Biochemist: What are the two sequences?

The target is a cyanobacterial phytochrome chromophore attachment site domain-containing protein: MMNSSKRGLSEVLSRITNKLQQDSLVNDALHELRKILNVDRVVLYYFYAQWKGQVTFESLSDRKYSIIGSTGPEECFNLEYAELYLAGRIKLTDDIESATISDCHRDFLRSLQVRSNLVAPVLTNGKLWGLLVAHQCNDVKTWQISDVDSIRQYSHNLSAAPSISEL

The starting design is an 84-residue minibinder: MTLEEKEVQQAFSIFAKALQAMEEAKTREERLKVIKHYGKFAEPYSKEIKRKGLEAARKLRLDTGADPKIIDEYVDMIKKELIS

Predicted structure:
């Protein structure tokens, strides 16, 4: 049996995952964004603690790309990196193999089959709720101005979703 | 999309990545290395295309919460090294 702290976290994460799955705004937003970006995967990564999170929702081109429930990699990040997202920074990575990112971060992305990565913060009530993340898995993708504008707008819209704003 | 618009998109992508890497770097020396790294990709584009792409990247950072003083410093470093 899990101890009470692990069981409590598991219950919280299950509740949040269920709320997101029942939220039509979340469902529509992630599926629409994946189609607009023409990518393999769009996920919501929920932070239950600073830099500790879990993938709680996904839209996929193919079920083989599923990463629902994945956690980590908090050991790869630092406070300054987190503060950029809290301020609103959108991170663009066209090719993880040539990007100026840490080996820790690169290895994590490799383990998830990521080739290209576009990350926007989901901010609600002045807090970093989590990340809206787009992945191209089958190929490298060069992120365009319109891609960035799209993920920014969808991340903003998600901040008002009942399953996100009422937490 | 016109050829000019396509080239500005490529320059934007290059400079957006350079600016984000410069913000994550700790020292001026590291930031100059970032500029050298991304400058190789920008080499094919005219000064006008580079200017437009860099301005789009600057606008993105300002619109997404960056400190204007810091971003303008980094933009000036890029201009000096790559668009002189």
């Amino acid at each position: 049996m899990m101890n009470s702290s692990k069981r409590g976290l598991s219950e919280v994460l299950s509740r949040i995952t269920n709320k997101l799955q029942q939220d039509s705004l979340v469902n529509d937003a992630l599926h629409e964004l994946r189609k607009i970006l023409n990518v393999d995967r769009v996920v919501l990564y929920y932070f239950y603690a600073q830099w500790k999170g879990q993938v709680t929702f996904e839209s996929l081109s193919d079920r083989k790309y599923s990463i629902i429930g994945s956690t980590g990699p908090e050991e790869c990040f630092n406070l300054e990196y987190a503060e950029l997202y809290l301020a609103g920074r959108i991170k663009l990575t066209d090719d993880i193999e040539s990007a100026t990112i840490s080996d820790c971060h690169r290895d994590f992305l490799r383990s998830l089959q990521v080739r290209s990565n576009l990350v926007a913060p989901v901010l609600t009530n002045g807090k970093l709720w989590g990340l809206l993340v787009a992945h191209q898995c089958n190929d490298v993708k060069t992120w365009q101005i319109s891609d960035v504008d799209s993920i920014r707008q969808y991340s903003h819209n998600l901040s008002a979703a009942p399953s996100i704003s009422e937490l | 999309m016109t050829l000019e618009e396509k080239e500005v998109q490529q320059a934007f992508s290059i400079f957006a990545k350079a600016l984000q890497a410069m913000e994550e770097a700790k020292t001026r020396e590291e930031r100059l290395k970032v500029i050298k790294h991304y400058g190789k990709f920008a080499e094919p584009y005219s000064k006008e295309i580079k200017r437009k792409g860099l301005e789009a990247a600057r606008k993105l950072r300002l619109d997404t919460g960056a400190d204007p003083k810091i971003i303008d410093e980094y933009v000036d470093m890029i201009k000096k090294e790559l668009i002189s």

Structural biologist: The site on the target centers on a strand running from K91 to T93 and its flanking loops, which carry R89, I90 and D94. Nearby helices contribute Y81, L84, I145, V148 and R152. The binder meets this surface mainly with its first and third helices. Every structure and outcome here is a computed prediction, not a laboratory measurement.

Biochemist: What does G65Y do, in the binder loop after helix 3?

Structural biologist: Predicted binding is much weaker. The glycine only grazes target A87, whereas tyrosine lies against both L84 and A87. Binder R61 gains a hydrogen bond to the target's I90 backbone but leaves R89. The loop may need glycine's flexibility more than it needs extra contact.

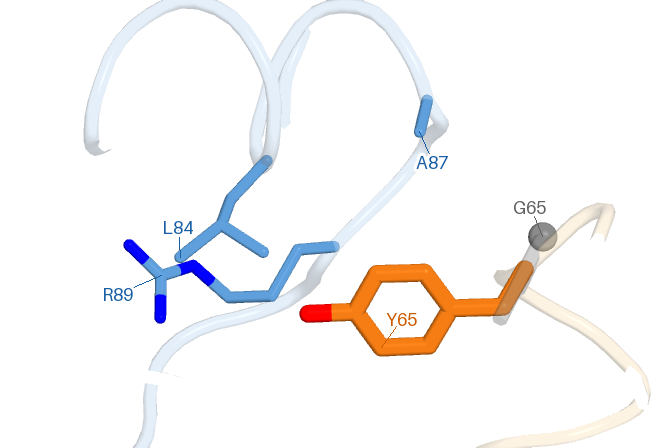
G65Y near target L84, A87 and R89, with the old side chain gray, the new one orange and target residues blue. Dashes in these pictures mark polar contacts in a single prediction; the text goes by what most predictions agree on, which may be fewer bonds.

Biochemist: And Q20W, in helix 1?

Structural biologist: Computed binding goes down sharply. The glutamine rests against target K91 and L92 and hydrogen-bonds to the L92 backbone. With tryptophan, the binder cannot be placed reliably, which suggests the ring is too bulky to fit beside the strand.

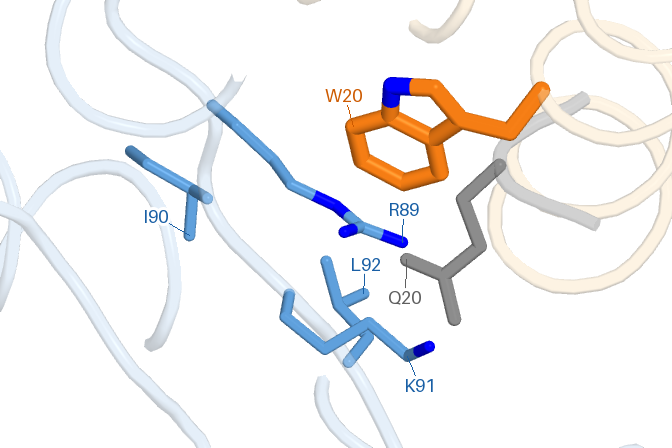
Q20W beside target R89, I90, K91 and L92.

Biochemist: What about E24Y in helix 1 with L60R in helix 3?

Structural biologist: Predicted binding is reduced. Tyrosine keeps the contact with target Y81 but forfeits the glutamate's salt bridges to R89 and K91. Arginine stays against target V148 and adds a salt bridge to D149. The lost bridges may outweigh the new one, but the two substitutions cannot be judged separately.

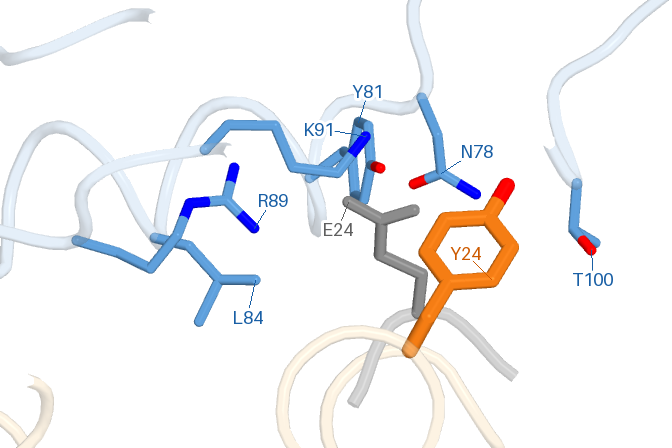
E24Y among target Y81, L84, R89 and K91.

Biochemist: How does R61E fare, in helix 3?

Structural biologist: It makes predicted binding far weaker. An acid might seem a natural partner for target R89, but the arginine lies against that residue and the glutamate finds no lasting contact. Binder Q20 also shifts from target L92 toward R89 and I90, and binder E23 pairs with R89. That rearrangement apparently fails to compensate.

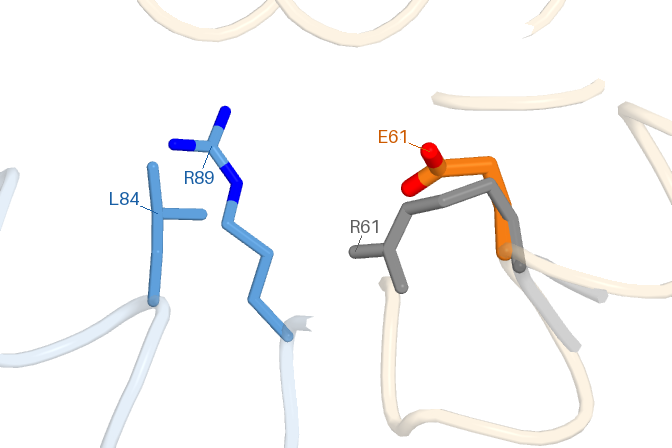
R61E near target L84 and R89.

Biochemist: What happens with A21V, in helix 1?

Structural biologist: Computed binding goes down. Alanine just brushes target T100, and valine presses against it more fully. The added contact doesn't explain the decline, though space may be tight, and a branched valine suits a helix less well.

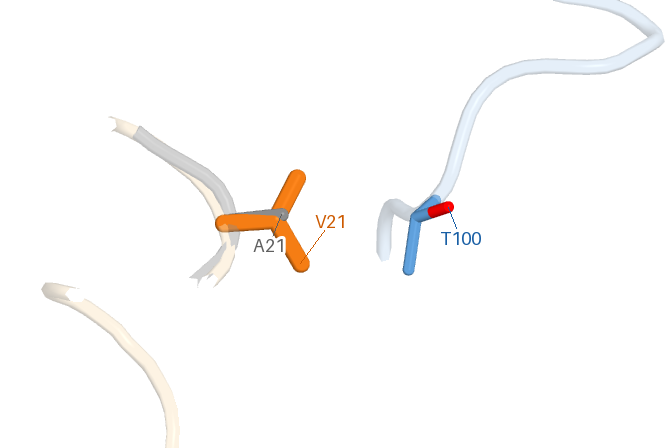
A21V next to target T100.

Biochemist: And E24L on its own?

Structural biologist: Predicted binding is greatly reduced, and no dependable bound arrangement emerges. Leucine cannot reproduce the glutamate's salt bridges to target R89 and K91, so that charge pairing probably helps locate the binder.

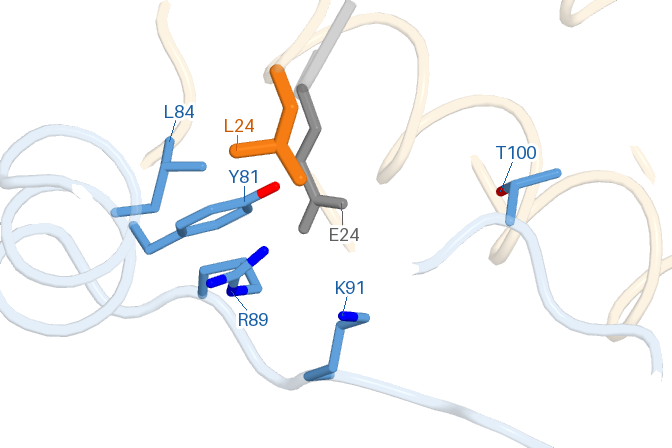
E24L among target Y81, L84, R89 and K91.

Biochemist: What about E24Q together with D63F in helix 3?

Structural biologist: Computed binding drops a long way. Glutamine has nearly the shape of glutamate, yet keeps no consistent contact with target Y81, R89 or K91. Phenylalanine lies against target R152 where aspartate formed a salt bridge, and binder R61 loses R89. Both substitutions remove a negative charge facing a positive one, so either could be responsible.

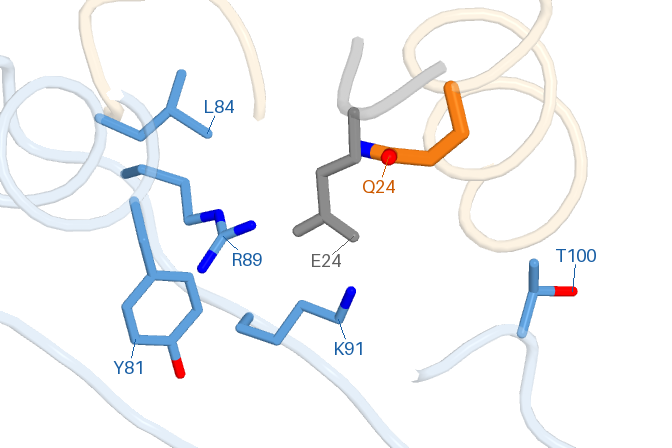
E24Q with target Y81, L84, R89 and K91.

Biochemist: How do L3E and Q20N do, both in helix 1?

Structural biologist: Predicted binding is improved, and this becomes the working design. Position 3 stays clear of the target with either residue. The shorter asparagine keeps the K91 contact and hydrogen-bonds to the target backbone at both I90 and L92, where glutamine bonded only to L92. Binder K17 also gains contact with target L92, and binder H37 bonds to the S98 backbone. The extra backbone bonding is a plausible cause, although Q20N isn't tested alone.

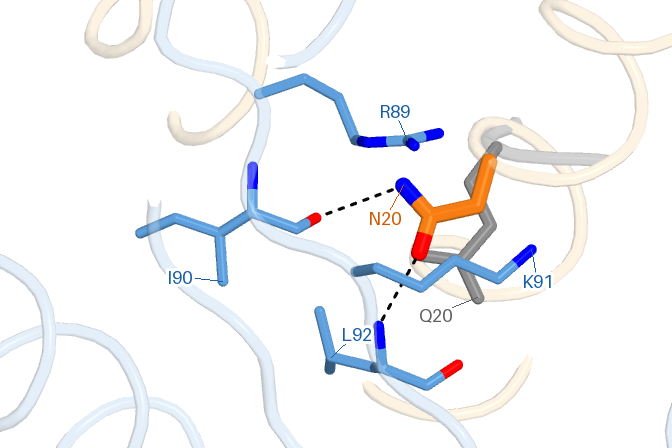
Q20N beside target R89, I90, K91 and L92.

Biochemist: What does A21L do to that working design?

Structural biologist: Predicted binding is much weaker. Leucine makes fuller contact with target T100 than alanine does, but helix 2 of the binder loses ground: H37 lets go of target S98 and T100, and Y38 loses its hydrogen bond to T100. Taken with valine, this suggests that larger side chains crowd the spot.

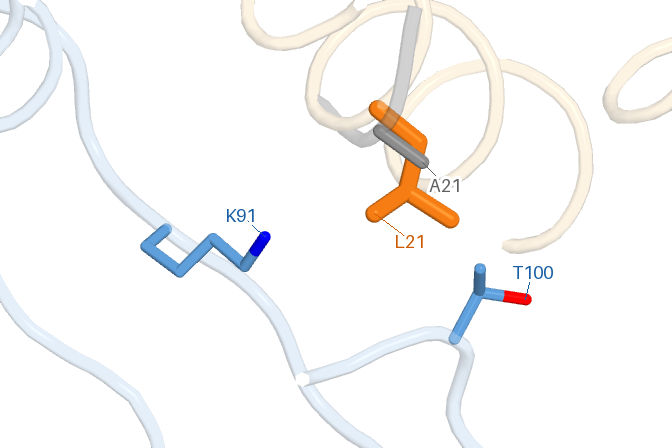
A21L near target K91 and T100.

Biochemist: And N20F?

Structural biologist: Computed binding falls steeply, leaving the binder's placement uncertain. Phenylalanine cannot make asparagine's hydrogen bonds to the target's I90 and L92 backbone. As with tryptophan, an aromatic ring seems ill suited to this polar strand edge.

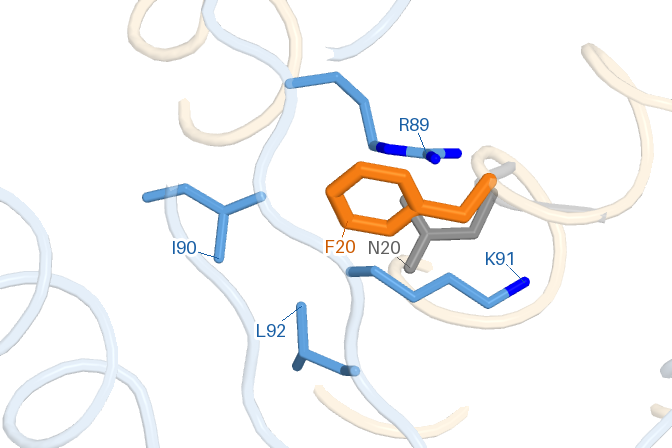
N20F, laid onto the earlier design's pose, beside target R89, I90, K91 and L92.

Biochemist: What about F12Y in helix 1 with R61P in helix 3?

Structural biologist: The pair greatly reduces predicted binding. Tyrosine keeps target Q144 and I145 but loses V148, and proline gives up the R89 contact. Binder S13 gains a bond to the target's W143 backbone, but binder D63 loses its salt bridge to R152 and T64 slides from I90 to G88. Proline may distort the helix, or the new hydroxyl may sit poorly in a hydrophobic patch.

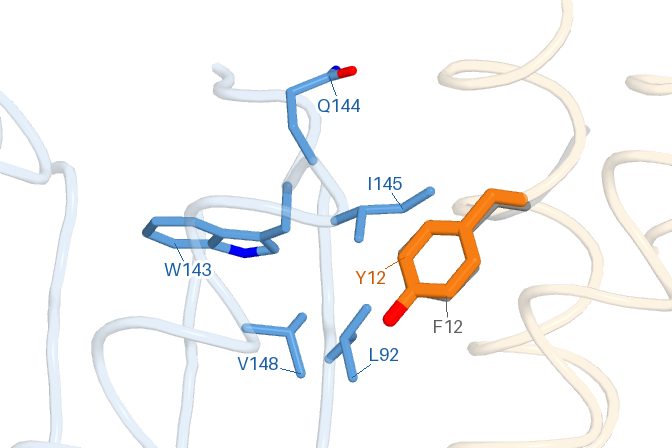
F12Y among target L92, W143, Q144, I145 and V148.

Biochemist: How does Q9N fare, in helix 1?

Structural biologist: Predicted binding is stronger, so N9 joins the working design. Both amides touch target I145 and hydrogen-bond to its backbone. Asparagine also rests against Q144, which glutamine doesn't in the preceding working design. The shorter side chain may make the same bond with a snugger fit.

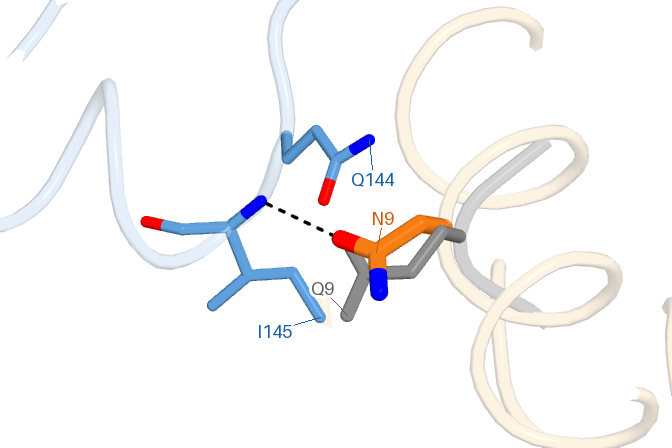
Q9N beside target Q144 and I145.

Biochemist: And K17Q, further along that helix?

Structural biologist: Computed binding goes up substantially, and this substitution is carried forward too. Lysine touches target L92 and D94 and forms a salt bridge with D94. Glutamine keeps both contacts, adds T93, and hydrogen-bonds to both the side chain and backbone of D94. Binder K26 also pairs with target E80, and Y38 bonds to the T100 backbone. Well-placed hydrogen bonds appear to be worth more here than the charge pair.

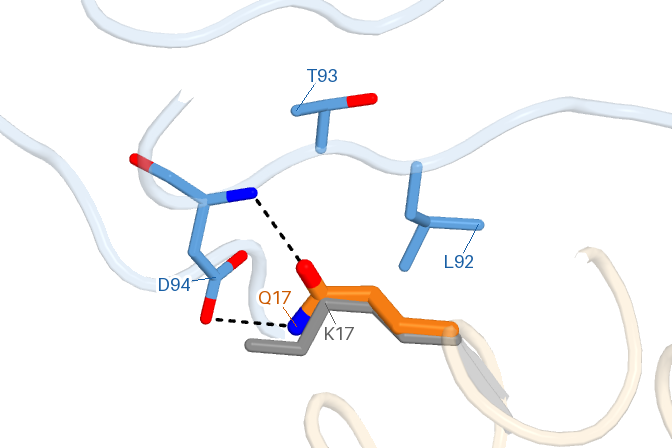
K17Q beside target L92, T93 and D94.

Biochemist: What happens with N9V and R61D together?

Structural biologist: Predicted binding is far weaker. Valine keeps target Q144 but loses I145, including the backbone hydrogen bond. Aspartate, like glutamate before it, fails to hold target R89. The losses spread: binder F12 leaves Q144, N20 loses its bond to I90, and E24 its salt bridge to R89. The blame cannot be assigned to one substitution.

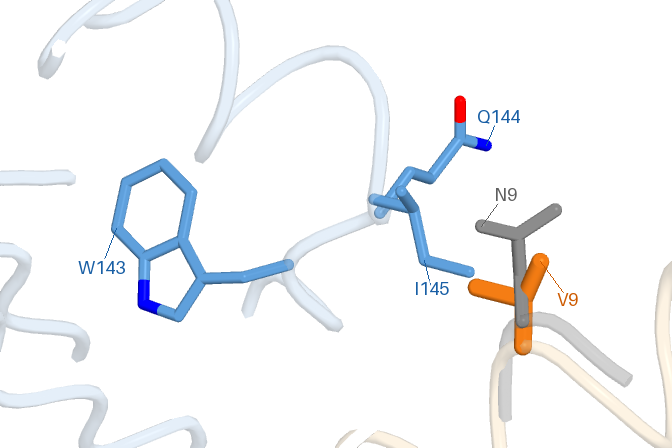
N9V near target W143, Q144 and I145.

Biochemist: What about L60D?

Structural biologist: Computed binding goes down markedly. Leucine covers the target's hydrophobic V148, whereas aspartate loses that contact and sits close to the like-charged D149. It does form a salt bridge with target R152, but binder D63 loses its own bonds to that arginine, and N9 no longer rests against I145. Repulsion and lost hydrophobic contact probably both contribute.

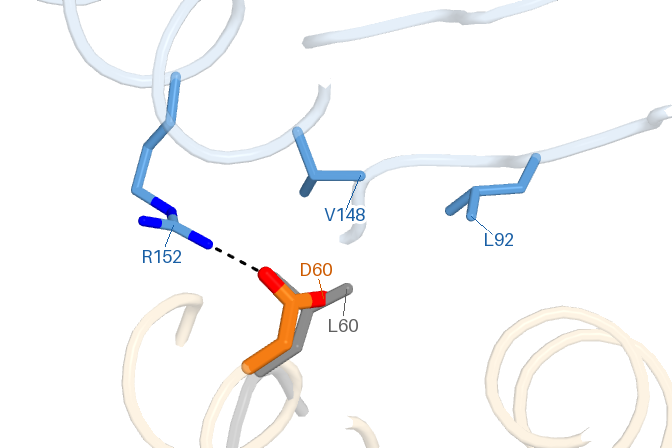
L60D among target L92, V148 and R152.

Biochemist: How about F12W combined with E24Y?

Structural biologist: Predicted binding is strongly reduced. Tryptophan keeps phenylalanine's contacts with target L92, Q144, I145 and V148 and adds W143. However, binder N9 and A56 lose contact with I145, and D63 loses its salt bridge to R152. Tyrosine again keeps target Y81 without the bridges to R89 and K91. That loss could account for the result, so tryptophan's own effect remains unclear.

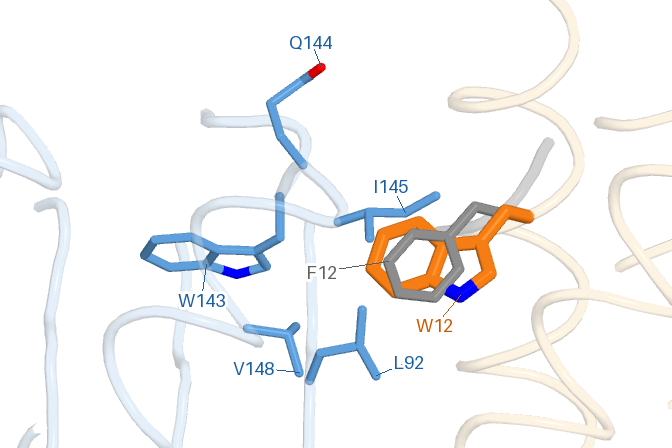
F12W among target L92, W143, Q144, I145 and V148.

Biochemist: And N9R with E24S?

Structural biologist: Computed binding drops sharply, with no trustworthy model of the complex. Arginine is much longer than the asparagine that bonds to the target's I145 backbone, and serine lacks the charge to pair with R89 and K91. Either change might unseat helix 1.

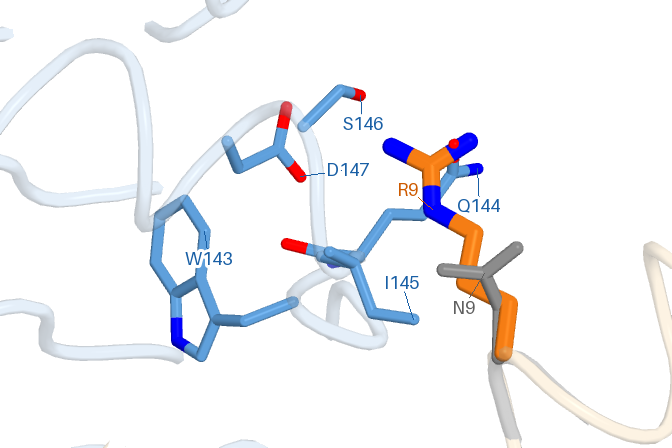
N9R, laid onto the earlier design's pose, near target W143, Q144, I145, S146 and D147.

Biochemist: What do E23K in helix 1 and T64V in helix 3 do?

Structural biologist: They leave predicted binding much weaker and the binder without a well-defined position. In the working design, E23 lies against target L84, and T64 against I90 and R152. Lysine brings positive charge near target R89, and valine removes a hydroxyl, but without a reliable structure either explanation is a guess.

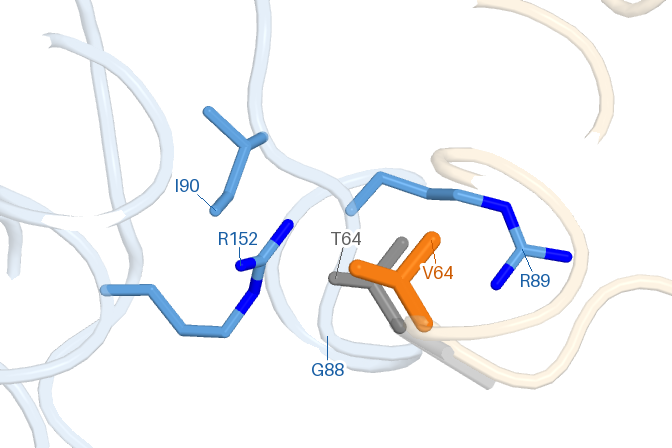
T64V near target G88, R89, I90 and R152.

Biochemist: Which design is best overall?

Structural biologist: The one carrying L3E, Q9N, K17Q and Q20N. Its predicted binding is far stronger than the starting design's, and its interface is modelled with confidence.

Its sequence is: MTEEEKEVNQAFSIFAQALNAMEEAKTREERLKVIKHYGKFAEPYSKEIKRKGLEAARKLRLDTGADPKIIDEYVDMIKKELIS

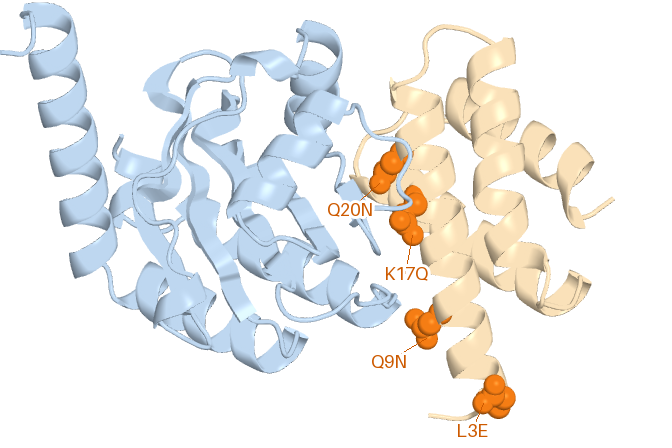
The whole final complex, with the target pale blue, the binder pale orange and the side chains that differ from the start as orange spheres.

Biochemist: So what does this target want from a binder?

Structural biologist: The predictions favor neutral amides along helix 1 that hydrogen-bond to exposed target backbone: N9 to I145, Q17 to D94, and N20 to I90 and L92. They also favor hydrophobic cover, with binder F12 against target L92, I145 and V148, and binder L60 against V148. Binder E24 should stay acidic to pair with target R89 and K91, since every design replacing it has weaker predicted binding. The best design also keeps binder R61 against target R89 and binder D63 paired with R152, while H37 and Y38 hold the target's S98 to T100 loop.

The predictions disfavor aromatic rings at binder position 20, side chains larger than alanine at 21, an acid at 60 or 61, and tyrosine in place of G65. Added bulk tends not to pay here, and the favored side chains are those just long enough to reach their partners without displacing their neighbors.